Engineer: The target is an RNA polymerase sigma factor 70 region 4 type 2 domain-containing protein from an unclassified Microbacterium: MSRARESEAPDAVKIITDNSADLLAYFERRADDGEAADLLSETMFTAWRRSDAMPTEHTEARMWLFGIARLTLANAQRSSLRRWRLADRLRGHLLAHPSTHDDAEAIDVRDAVRRLPAEHRDLIGLVHWEGFSLVEAAQIIGIPASTARGRYQAARHRLVSVLSQHESPAPSRGAS

The starting design is a 63-residue minibinder: SRRRRRRILRAVLVSFFLFVFSEQIEEEAKEVGDEEREEVYEEGREKFDESMEKVDEVMERVR

The predicted pose of the binder on its target:
């Protein structure tokens, strides 16, 4: 154990905890508040267990952390989707109610982004909320930069189309 | 919302430091004999207190 090693090597615990607030915000934008704490914990524990693989350069380490966060969220969303389908069936037995998966309620930007395909949603969020460049977001997602550029443009076109179509609509109730 | 967010972040940070710290204490305790184990646990308690100070430092940096 040498003093020189500690003054030069990045401390994985410090890097993980320094990014924890940004990681929490990442989950709060994409999951229910009750799930964000669990997702943050899972991400931090996973990162710590895999810290031998953490890049030594701070910007790359941050990108690596968000890669773990993205996978953690994807895993939870698969489980949550299955759970939500079951919960919806049980609630439906109490009322003869119609399905309202996409309601005609007023659409704000956050809701429109949530309705994007996952790949488009990831890019839009990483660039506009977490502040990554498009190239960096592509690296976090694991796609070529040219593919990211195409997906980003398609996502923007879809958002513009949806928001222009729904300017000032009246919200609709789920009774339909 | 900023108050709830800070509460959540603090709880997660405490849990994270407790976990990491507990792993370090257990590894160190395995490396020493029974006579030295009490000293390892006392040193571990001091490190836990230091970790709580680190949590406070992180919390001061967040809005």
């Amino acid at each position: 154990m040498s003093r020189a090693r500690e003054s030069e090597a990045p401390d994985a615990v410090k890097i993980i905890t320094d990014n924890s607030a940004d990681l929490l915000a990442y989950f709060e934008r994409r999951a229910d508040d009750g799930e964000a704490a669990d997702l943050l914990s899972e991400t931090m524990f996973t990162a710590w267990r895999r810290s031998d693989a953490m890049p030594t350069e701070h910007t790359e380490a941050r990108m690596w952390l968000f890669g773990i966060a993205r996978l953690t969220l994807a895993n939870a969303q698969r489980s949550s989707l299955r759970r939500w389908r079951l919960a919806d069936r049980l609630r439906g037995h109490l009322l003869a109610h119609p399905s309202t998966h996409d309601d005609a309620e007023a659409i704000d930007v956050r809701d429109a982004v949530r309705r994007l395909p996952a790949e488009h949603r990831d890019l839009i969020g990483l660039v506009h909320w977490e502040g990554f460049s498009l190239v960096e977001a592509a690296q976090i997602i694991g796609i070529p930069a040219s593919t990211a550029r195409g997906r980003y443009q398609a996502a923007r076109h879809r958002l513009v189309s949806v928001l222009s179509q729904h300017e000032s609509p009246a919200p609709s109730r789920g009774a339909s | 919302s900023r108050r709830r967010r800070r509460r959540i972040l603090r709880a997660v940070l405490v849990s994270f430091f407790l976990f990491v710290f507990s792993e370090q204490i257990e590894e160190e305790a395995k490396e020493v004999g029974d006579e030295e184990r009490e000293e390892v646990y006392e040193e571990g308690r001091e490190k836990f207190d230091e970790s709580m100070e680190k949590v406070d430092e992180v919390m001061e940096r967040v809005r």

Where do they meet?

Analyst: The binder's first helix lies across target helices, running from acidic Glu28 and Asp33, past Leu24, Ala37 and Leu40, to a patch around Thr17, Met44, Phe45 and Trp48. All structures and binding changes here are computed, and none is confirmed by measurement.

Engineer: Mutations are always in the binder, and each candidate is compared with the reference, the best design so far. Take Arg4 to Lys with Glu23 to Met. Arg4 forms a salt bridge with target Asp33, and Glu23 rests on target Trp48. True or false: binding weakens.

Analyst: False; predicted binding is about the same, so the start remains the reference. Lys4 loses the bridge, while Met23 still touches Trp48. That bridge may contribute little.

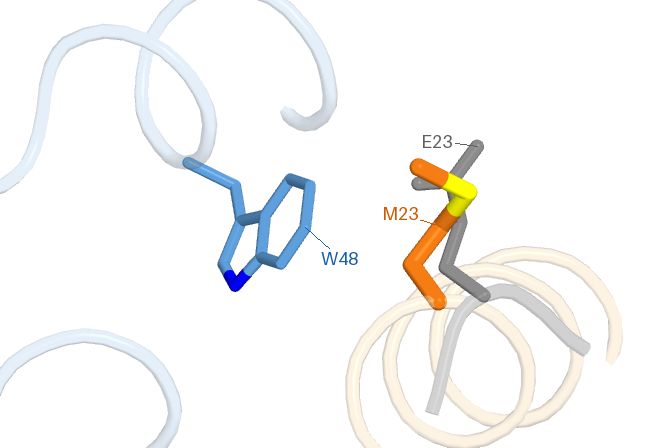
Glu23 to Met beside target Trp48, with the old side chain gray, the new one orange and the target blue. The close-ups each come from a single predicted structure, whose polar contacts are dashed; a bond that most other predictions lack is treated as absent in the text.

Engineer: Arg4 to Thr comes with Val12 to Leu. Arg4 pairs with target Asp33, and Val12 sits against target Ala37, Leu40 and Ser41. Is binding increased, decreased or unchanged?

Analyst: Decreased, in the prediction. The bridge goes, Leu12 misses Ser41, and binder Ile8 leaves target Leu24. Since losing the bridge seems tolerable, the longer leucine may be nudging the helix out of place.

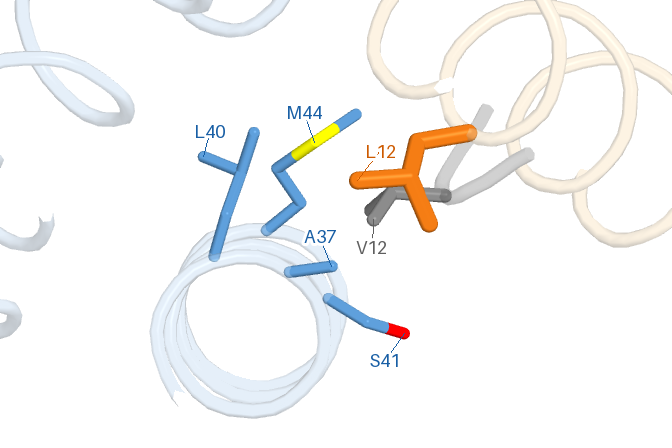
Val12 to Leu among target Ala37, Leu40, Ser41 and Met44.

Engineer: Should I worry about Phe17 to Asn with Val20 to Leu? Phe17 covers target Val13 and Thr17, and Val20 meets target Trp48.

Analyst: Yes, predicted binding is far worse, and the candidate cannot be placed reliably on the target. Trading a ring for a small polar group could cost hydrophobic contact, but either mutation may be responsible.

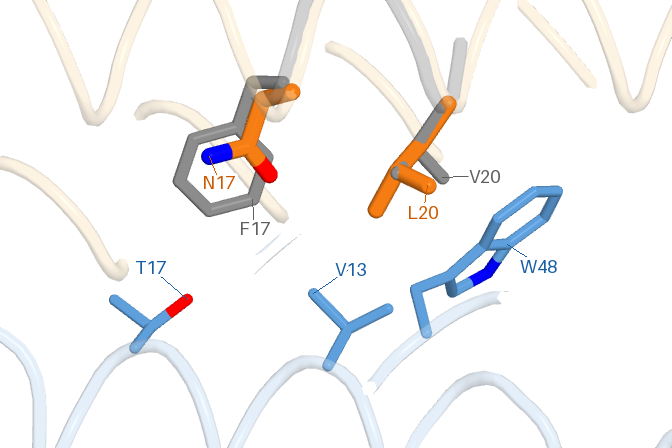
Phe17 to Asn and Val20 to Leu near target Val13, Thr17 and Trp48.

Engineer: Consider Phe19 to Arg with Glu23 to Ala. Both old residues touch target Trp48, and Phe19 also touches target Phe45. True or false: this binds less well.

Analyst: False; it is predicted to bind better and becomes the reference. Arg19 keeps only Phe45, Ala23 touches Trp48, and binder Gln24 now reaches Trp48 too. Removing the ring may let the helix settle against that tryptophan, though neither mutation can claim the gain alone.

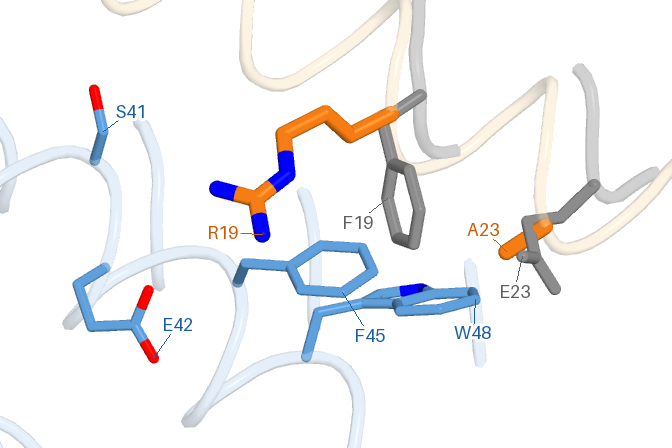
Phe19 to Arg and Glu23 to Ala beside target Phe45 and Trp48.

Engineer: Classify the effect of Arg4 to Asn with Phe17 to Tyr. Arg4 bridges to target Asp33, and Phe17 lies on target Val13 and Thr17.

Analyst: Essentially unchanged in predicted binding, so the reference stays. Asn4 has no lasting contact, while Tyr17 keeps both partners, presumably because the ring is preserved.

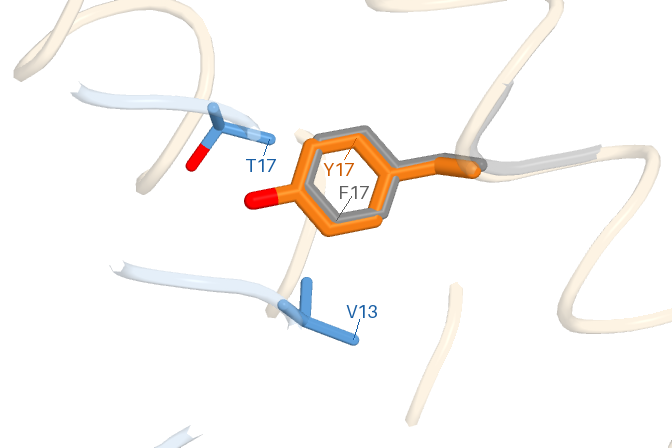
Phe17 to Tyr beside target Val13 and Thr17.

Engineer: Is Leu9 to Tyr with Gln24 to Phe cause for concern? Leu9 touches target Ser20 and Ala21, and Gln24 touches target Trp48.

Analyst: No, modelled binding stays about level, and the reference stands. Tyr9 hydrogen-bonds to Ser20 and the Ala21 backbone and reaches target Leu24 and Leu40. However, Phe24 leaves Trp48, and binder Ile8 and Leu13 lose their packing, so gains and losses may cancel.

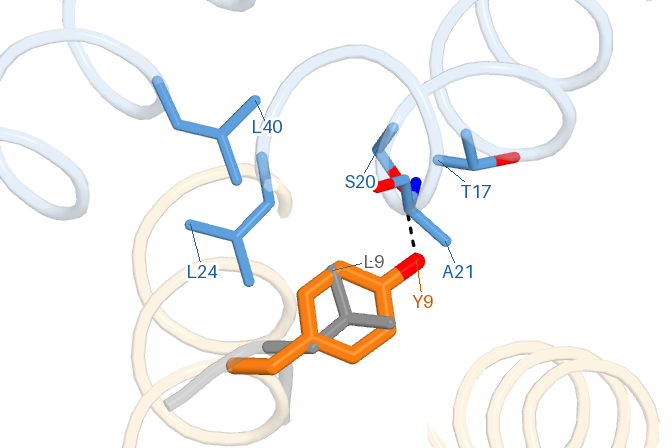
Leu9 to Tyr among target Ser20, Ala21, Leu24 and Leu40.

Engineer: Next is Phe16 to Trp with Val58 to Gln. Phe16 nestles among target Ile16, Thr17, Met44, Phe45 and Trp48, while Val58, on the second helix, touches Thr17. True or false: binding suffers.

Analyst: True, it is predicted to bind less well. Trp16 adds target Val13 and a hydrogen bond to the Met44 backbone. Gln58 bonds to target Ser20 and the Thr17 backbone, while binder Val62 leaves target Ala21. The new bonds may not repay the cost of fitting a larger ring or burying a polar group.

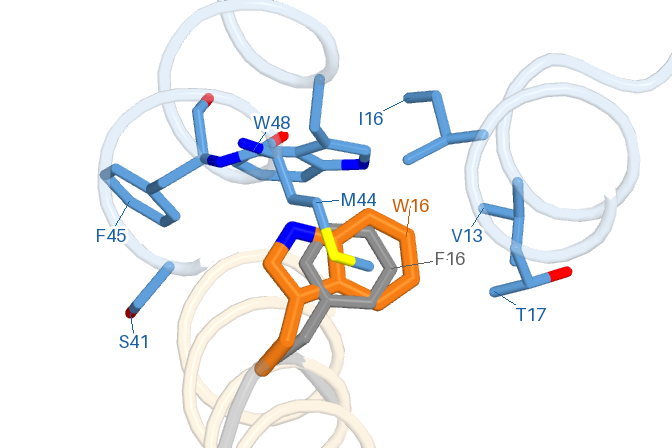
Phe16 to Trp among target Val13, Ile16, Thr17, Met44, Phe45 and Trp48.

Engineer: Phe16 to Val changes that same pocket residue, and Val20 to Ile changes a contact with target Trp48. Together, do they raise binding, lower it or leave it alone?

Analyst: They lower predicted binding sharply. Val16 reaches only target Ser41 and Met44, although Ile20 adds target Phe45. Valine probably leaves much of the pocket empty.

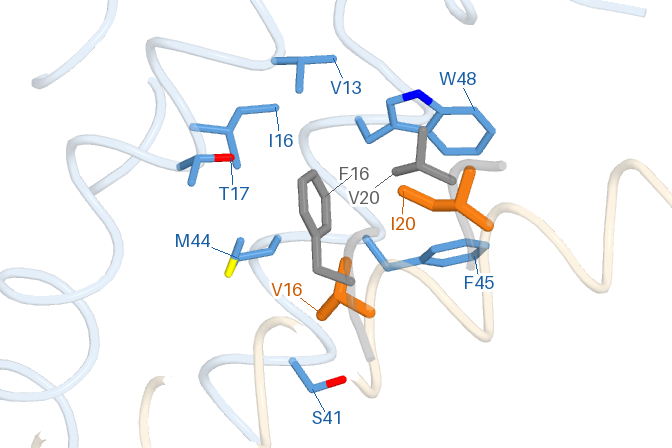
Phe16 to Val and Val20 to Ile near target Ser41, Met44, Phe45 and Trp48.

Engineer: Could Ile8 to His with Arg19 to Thr hurt? Ile8 rests on target Leu24 and Ala37, and Arg19 on target Phe45.

Analyst: Yes, binding is expected to be much weaker. His8 keeps Ala37 but loses Leu24, while Thr19 still meets Phe45. A polar ring may suit that hydrophobic spot poorly, though the contacts hardly explain so large a drop.

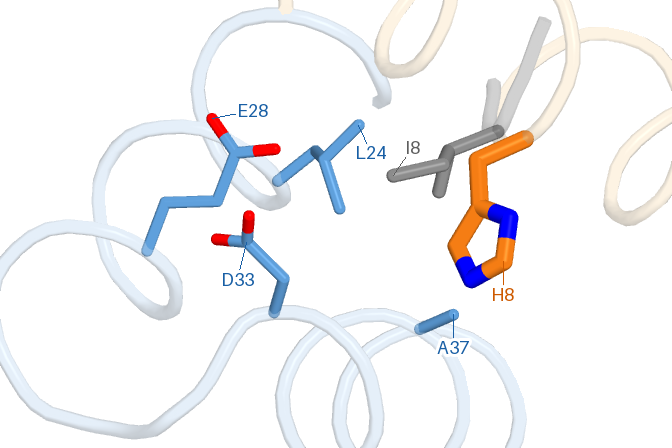
Ile8 to His near target Leu24, Glu28, Asp33 and Ala37.

Engineer: Take Arg6 to Lys with Lys54 to His. Neither old residue holds a contact with the target. True or false: this falls behind the reference.

Analyst: False; predicted binding improves, and both mutations carry forward. Lys6 remains without a partner, but His54 hydrogen-bonds to target Thr17. An extra hold from the second helix is a plausible reason, though the mutations are not separated.

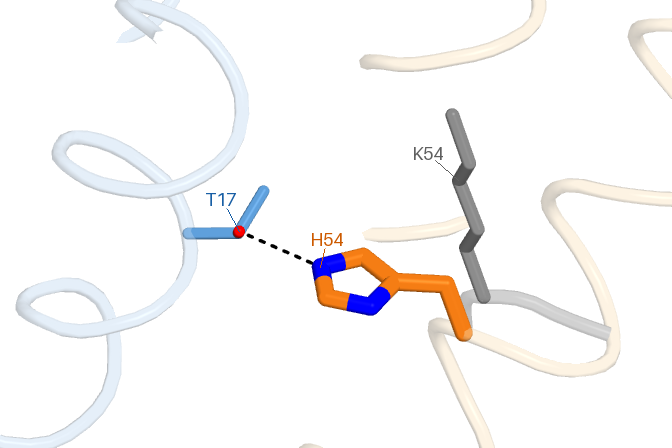
Lys54 to His beside target Thr17.

Engineer: How would you classify Ala23 to Glu with Val55 to Ala? Ala23 touches target Trp48, and Val55 has no regular partner.

Analyst: Predicted binding increases, making this the reference. The restored Glu23 lies on Trp48 and forms a salt bridge with target Arg49. Ala55 only grazes target Thr17, but binder His54 now presses against target Lys14 and Thr17 and bonds to target Asp18. Charge pairing and a closer second helix may both help, despite losses such as binder Phe16 leaving Thr17.

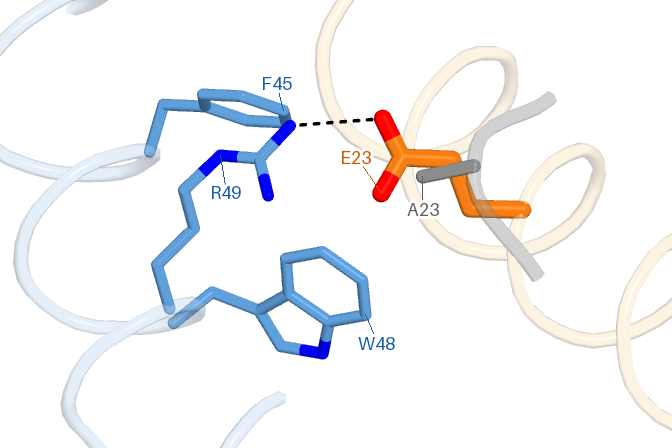
Ala23 to Glu near target Phe45, Trp48 and Arg49.

Engineer: Should I be wary of Glu23 to Lys with Ala55 to Trp? Glu23 engages target Trp48 and Arg49, and Ala55 brushes target Thr17.

Analyst: Yes, computed binding falls steeply. Lys23 keeps Trp48 but puts a positive charge beside Arg49. Trp55 still hardly reaches Thr17, and binder His54 loses its packing. Repulsion and added bulk could each contribute.

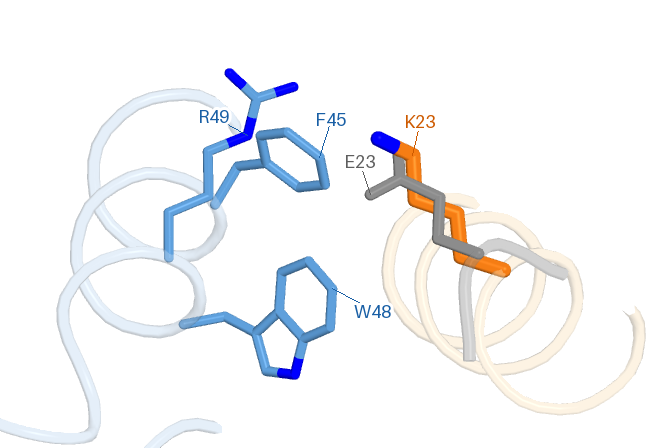
Glu23 to Lys near target Phe45, Trp48 and Arg49.

Engineer: Now Arg4 to His with Phe16 to Tyr. In this reference Arg4 only skims target Asp33, while Phe16 contacts target Ile16, Met44, Phe45 and Trp48. True or false: binding declines.

Analyst: True, by a wide margin in the prediction, and no dependable bound arrangement emerges. Position 4 tolerates other replacements, so I suspect the tyrosine hydroxyl fits badly in the hydrophobic pocket.

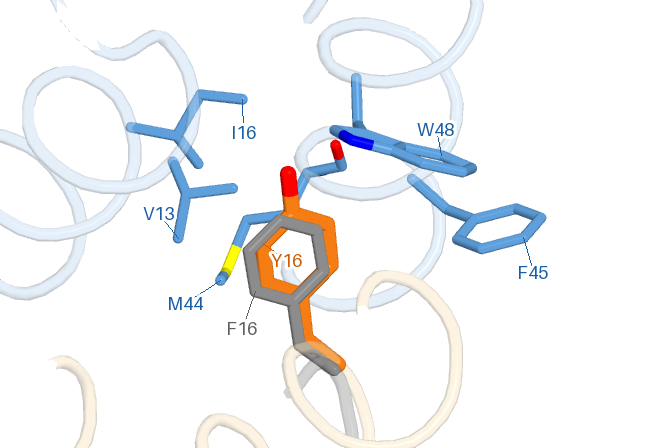
Phe16 to Tyr, overlaid on the reference pose, among target Ile16, Met44, Phe45 and Trp48.

Engineer: Phe17 to Tyr is paired with Val20 to Phe. Phe17 covers target Val13 and Thr17, and Val20 meets target Trp48. Stronger, weaker or unchanged?

Analyst: Far weaker, as modelled. Tyr17 adds a hydrogen bond to Thr17 and Phe20 spans Val13 and Trp48, but binder Phe16 loses target Ile16. Tyr17 is tolerated in another candidate, which points toward crowding by Phe20.

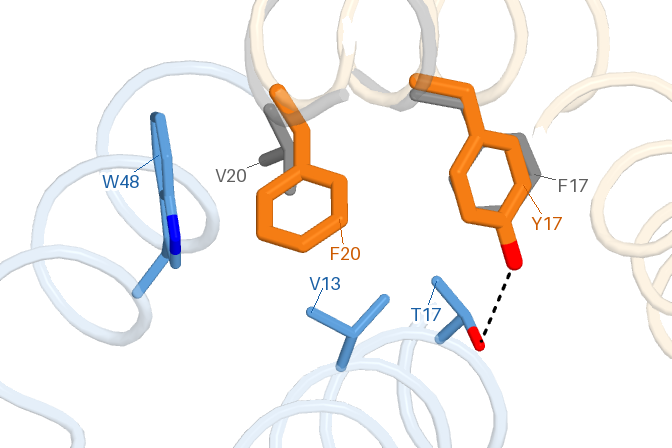
Phe17 to Tyr and Val20 to Phe beside target Val13, Thr17 and Trp48.

Engineer: Is there a risk in Ile8 to Arg with Val20 to Ala? Ile8 lies against target Leu24 and Ala37, and Val20 against target Trp48.

Analyst: Yes, binding is predicted to worsen. Arg8 gains a salt bridge with target Glu28 but gives up Leu24, and Ala20 still touches Trp48. The bridge may not make up for reduced hydrophobic packing.

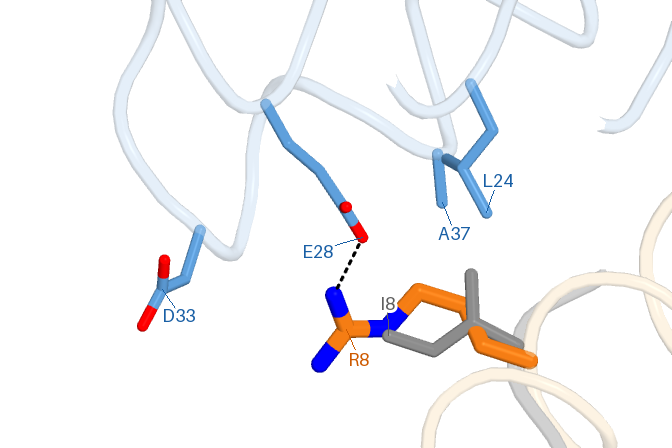
Ile8 to Arg near target Leu24, Glu28, Asp33 and Ala37.

Engineer: Consider Phe16 to Leu with Phe21 to Ala. Phe16 fills its pocket, while Phe21 just brushes target Val13. True or false: the binder holds less well.

Analyst: True, predicted binding is much poorer. Leu16 keeps target Met44 and Phe45 but misses target Ile16 and Trp48, and Ala21 has no stable contact. Leucine probably cannot span the pocket as the ring does.

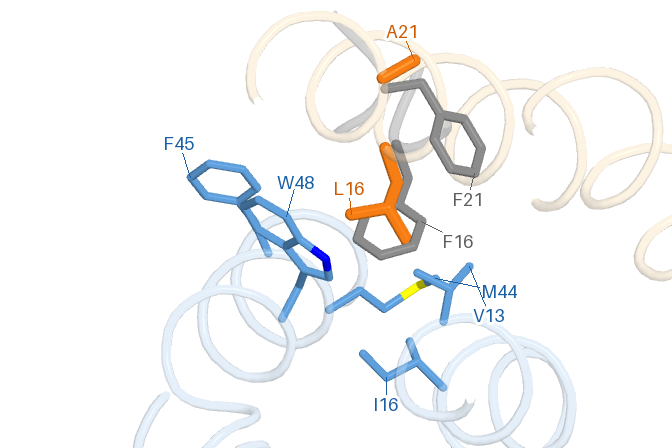
Phe16 to Leu and Phe21 to Ala near target Val13, Ile16, Met44, Phe45 and Trp48.

Engineer: Classify Leu9 to Thr with Phe16 to Tyr. Leu9 meets target Ser20 and Ala21, and Phe16 occupies the pocket by target Met44.

Analyst: A large predicted decrease, with the binder's placement uncertain. Both candidates carrying Tyr16 behave this way, strengthening the suspicion about its hydroxyl, though Thr9 may also matter.

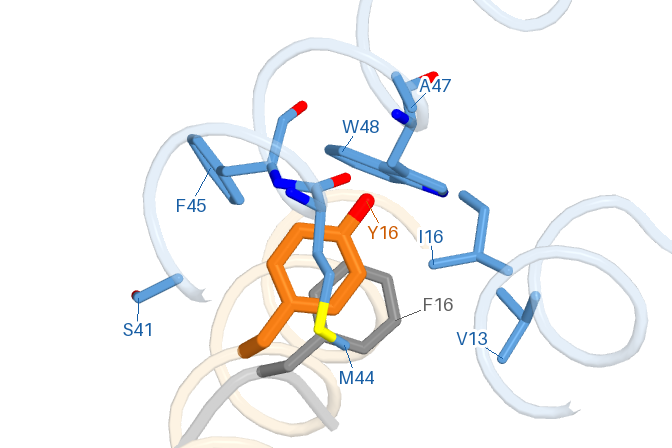
Phe16 to Tyr, overlaid on the reference pose, near target Ile16, Met44, Phe45 and Trp48.

Engineer: Should Arg19 to Trp with Phe21 to Trp worry me? Arg19 rests on target Phe45, near the similarly charged target Arg49, and Phe21 grazes target Val13.

Analyst: Yes, expected binding is weaker, even though Trp19 touches Phe45 and target Trp48, and Trp21 settles on Val13. The contacts give no clear cause, but a ring at 19, also present in the start, may fit less well than arginine.

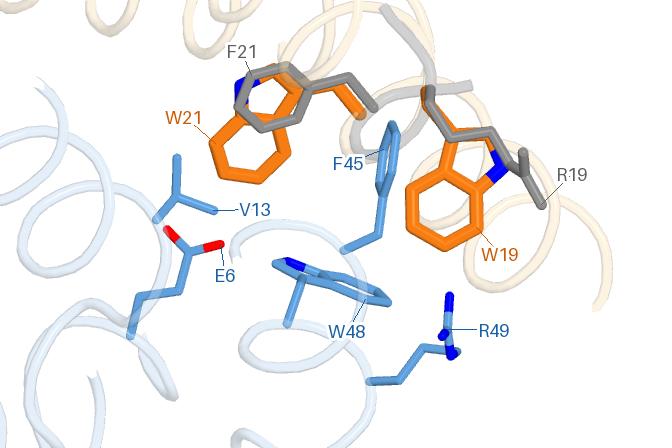
Arg19 to Trp and Phe21 to Trp near target Val13, Phe45, Trp48 and Arg49.

Engineer: Take Leu13 to Phe with Phe21 to Val. Leu13 touches target Thr17, and Phe21 skims target Val13. True or false: binding drops.

Analyst: False; it is predicted to bind about as well, and the reference stays. Phe13 adds target Ser20 and Met44, while Val21 makes no lasting contact. Position 13 seems to have room for a ring, without evident benefit.

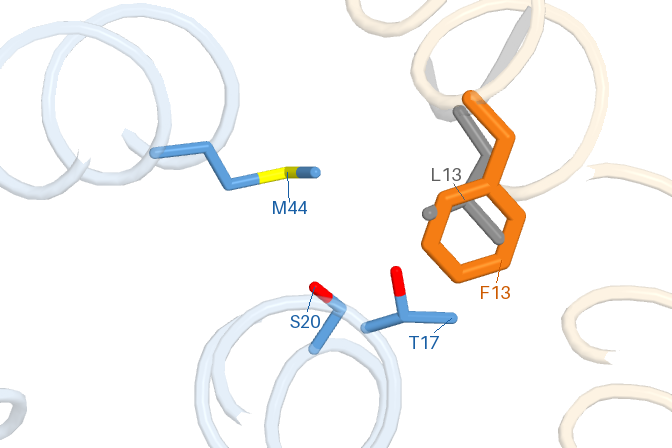
Leu13 to Phe beside target Thr17, Ser20 and Met44.

Engineer: Which design comes out best?

Analyst: The one carrying Arg6 to Lys, Phe19 to Arg, Lys54 to His and Val55 to Ala, with Glu23 restored. It is predicted to bind far better than the start, with a confidently modelled interface: SRRRRKRILRAVLVSFFLRVFSEQIEEEAKEVGDEEREEVYEEGREKFDESMEHADEVMERVR

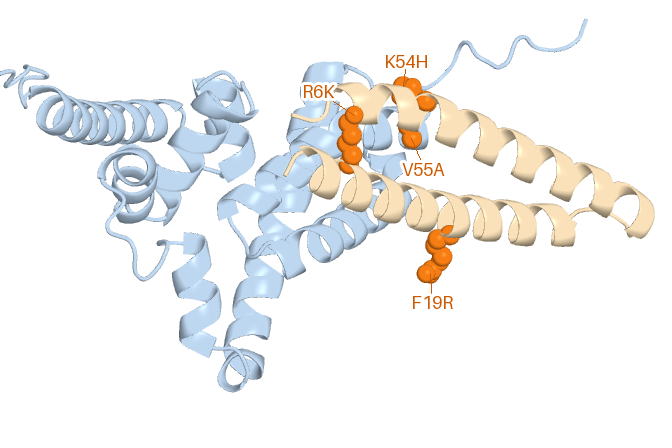
The final complex, with the target pale blue, the binder pale orange and side chains that differ from the start as orange spheres.

Engineer: What does this target want from a binder?

Analyst: The predictions favor a closely fitted hydrophobic face on the first helix. Binder Phe16 fills the pocket of target Ile16, Met44, Phe45 and Trp48, supported by an aromatic ring at 17, isoleucine at 8 and compact valines at 12 and 20. At the edges, they favor binder Arg5 by target Glu28, Arg19 on target Phe45 and Glu23 by target Arg49. On the second helix, His54 reaches target Asp18 and Val58 covers target Thr17, with a small residue at 55. Binder positions 4 and 13 appear more forgiving.

Because the mutations come in pairs, these preferences are inferences. They argue against shrinking, enlarging or hydroxylating Phe16, polar residues at 8, a small polar residue at 17, large rings at 20 or 55, and positive charge at 23. Extra contacts alone do not reliably improve predicted binding.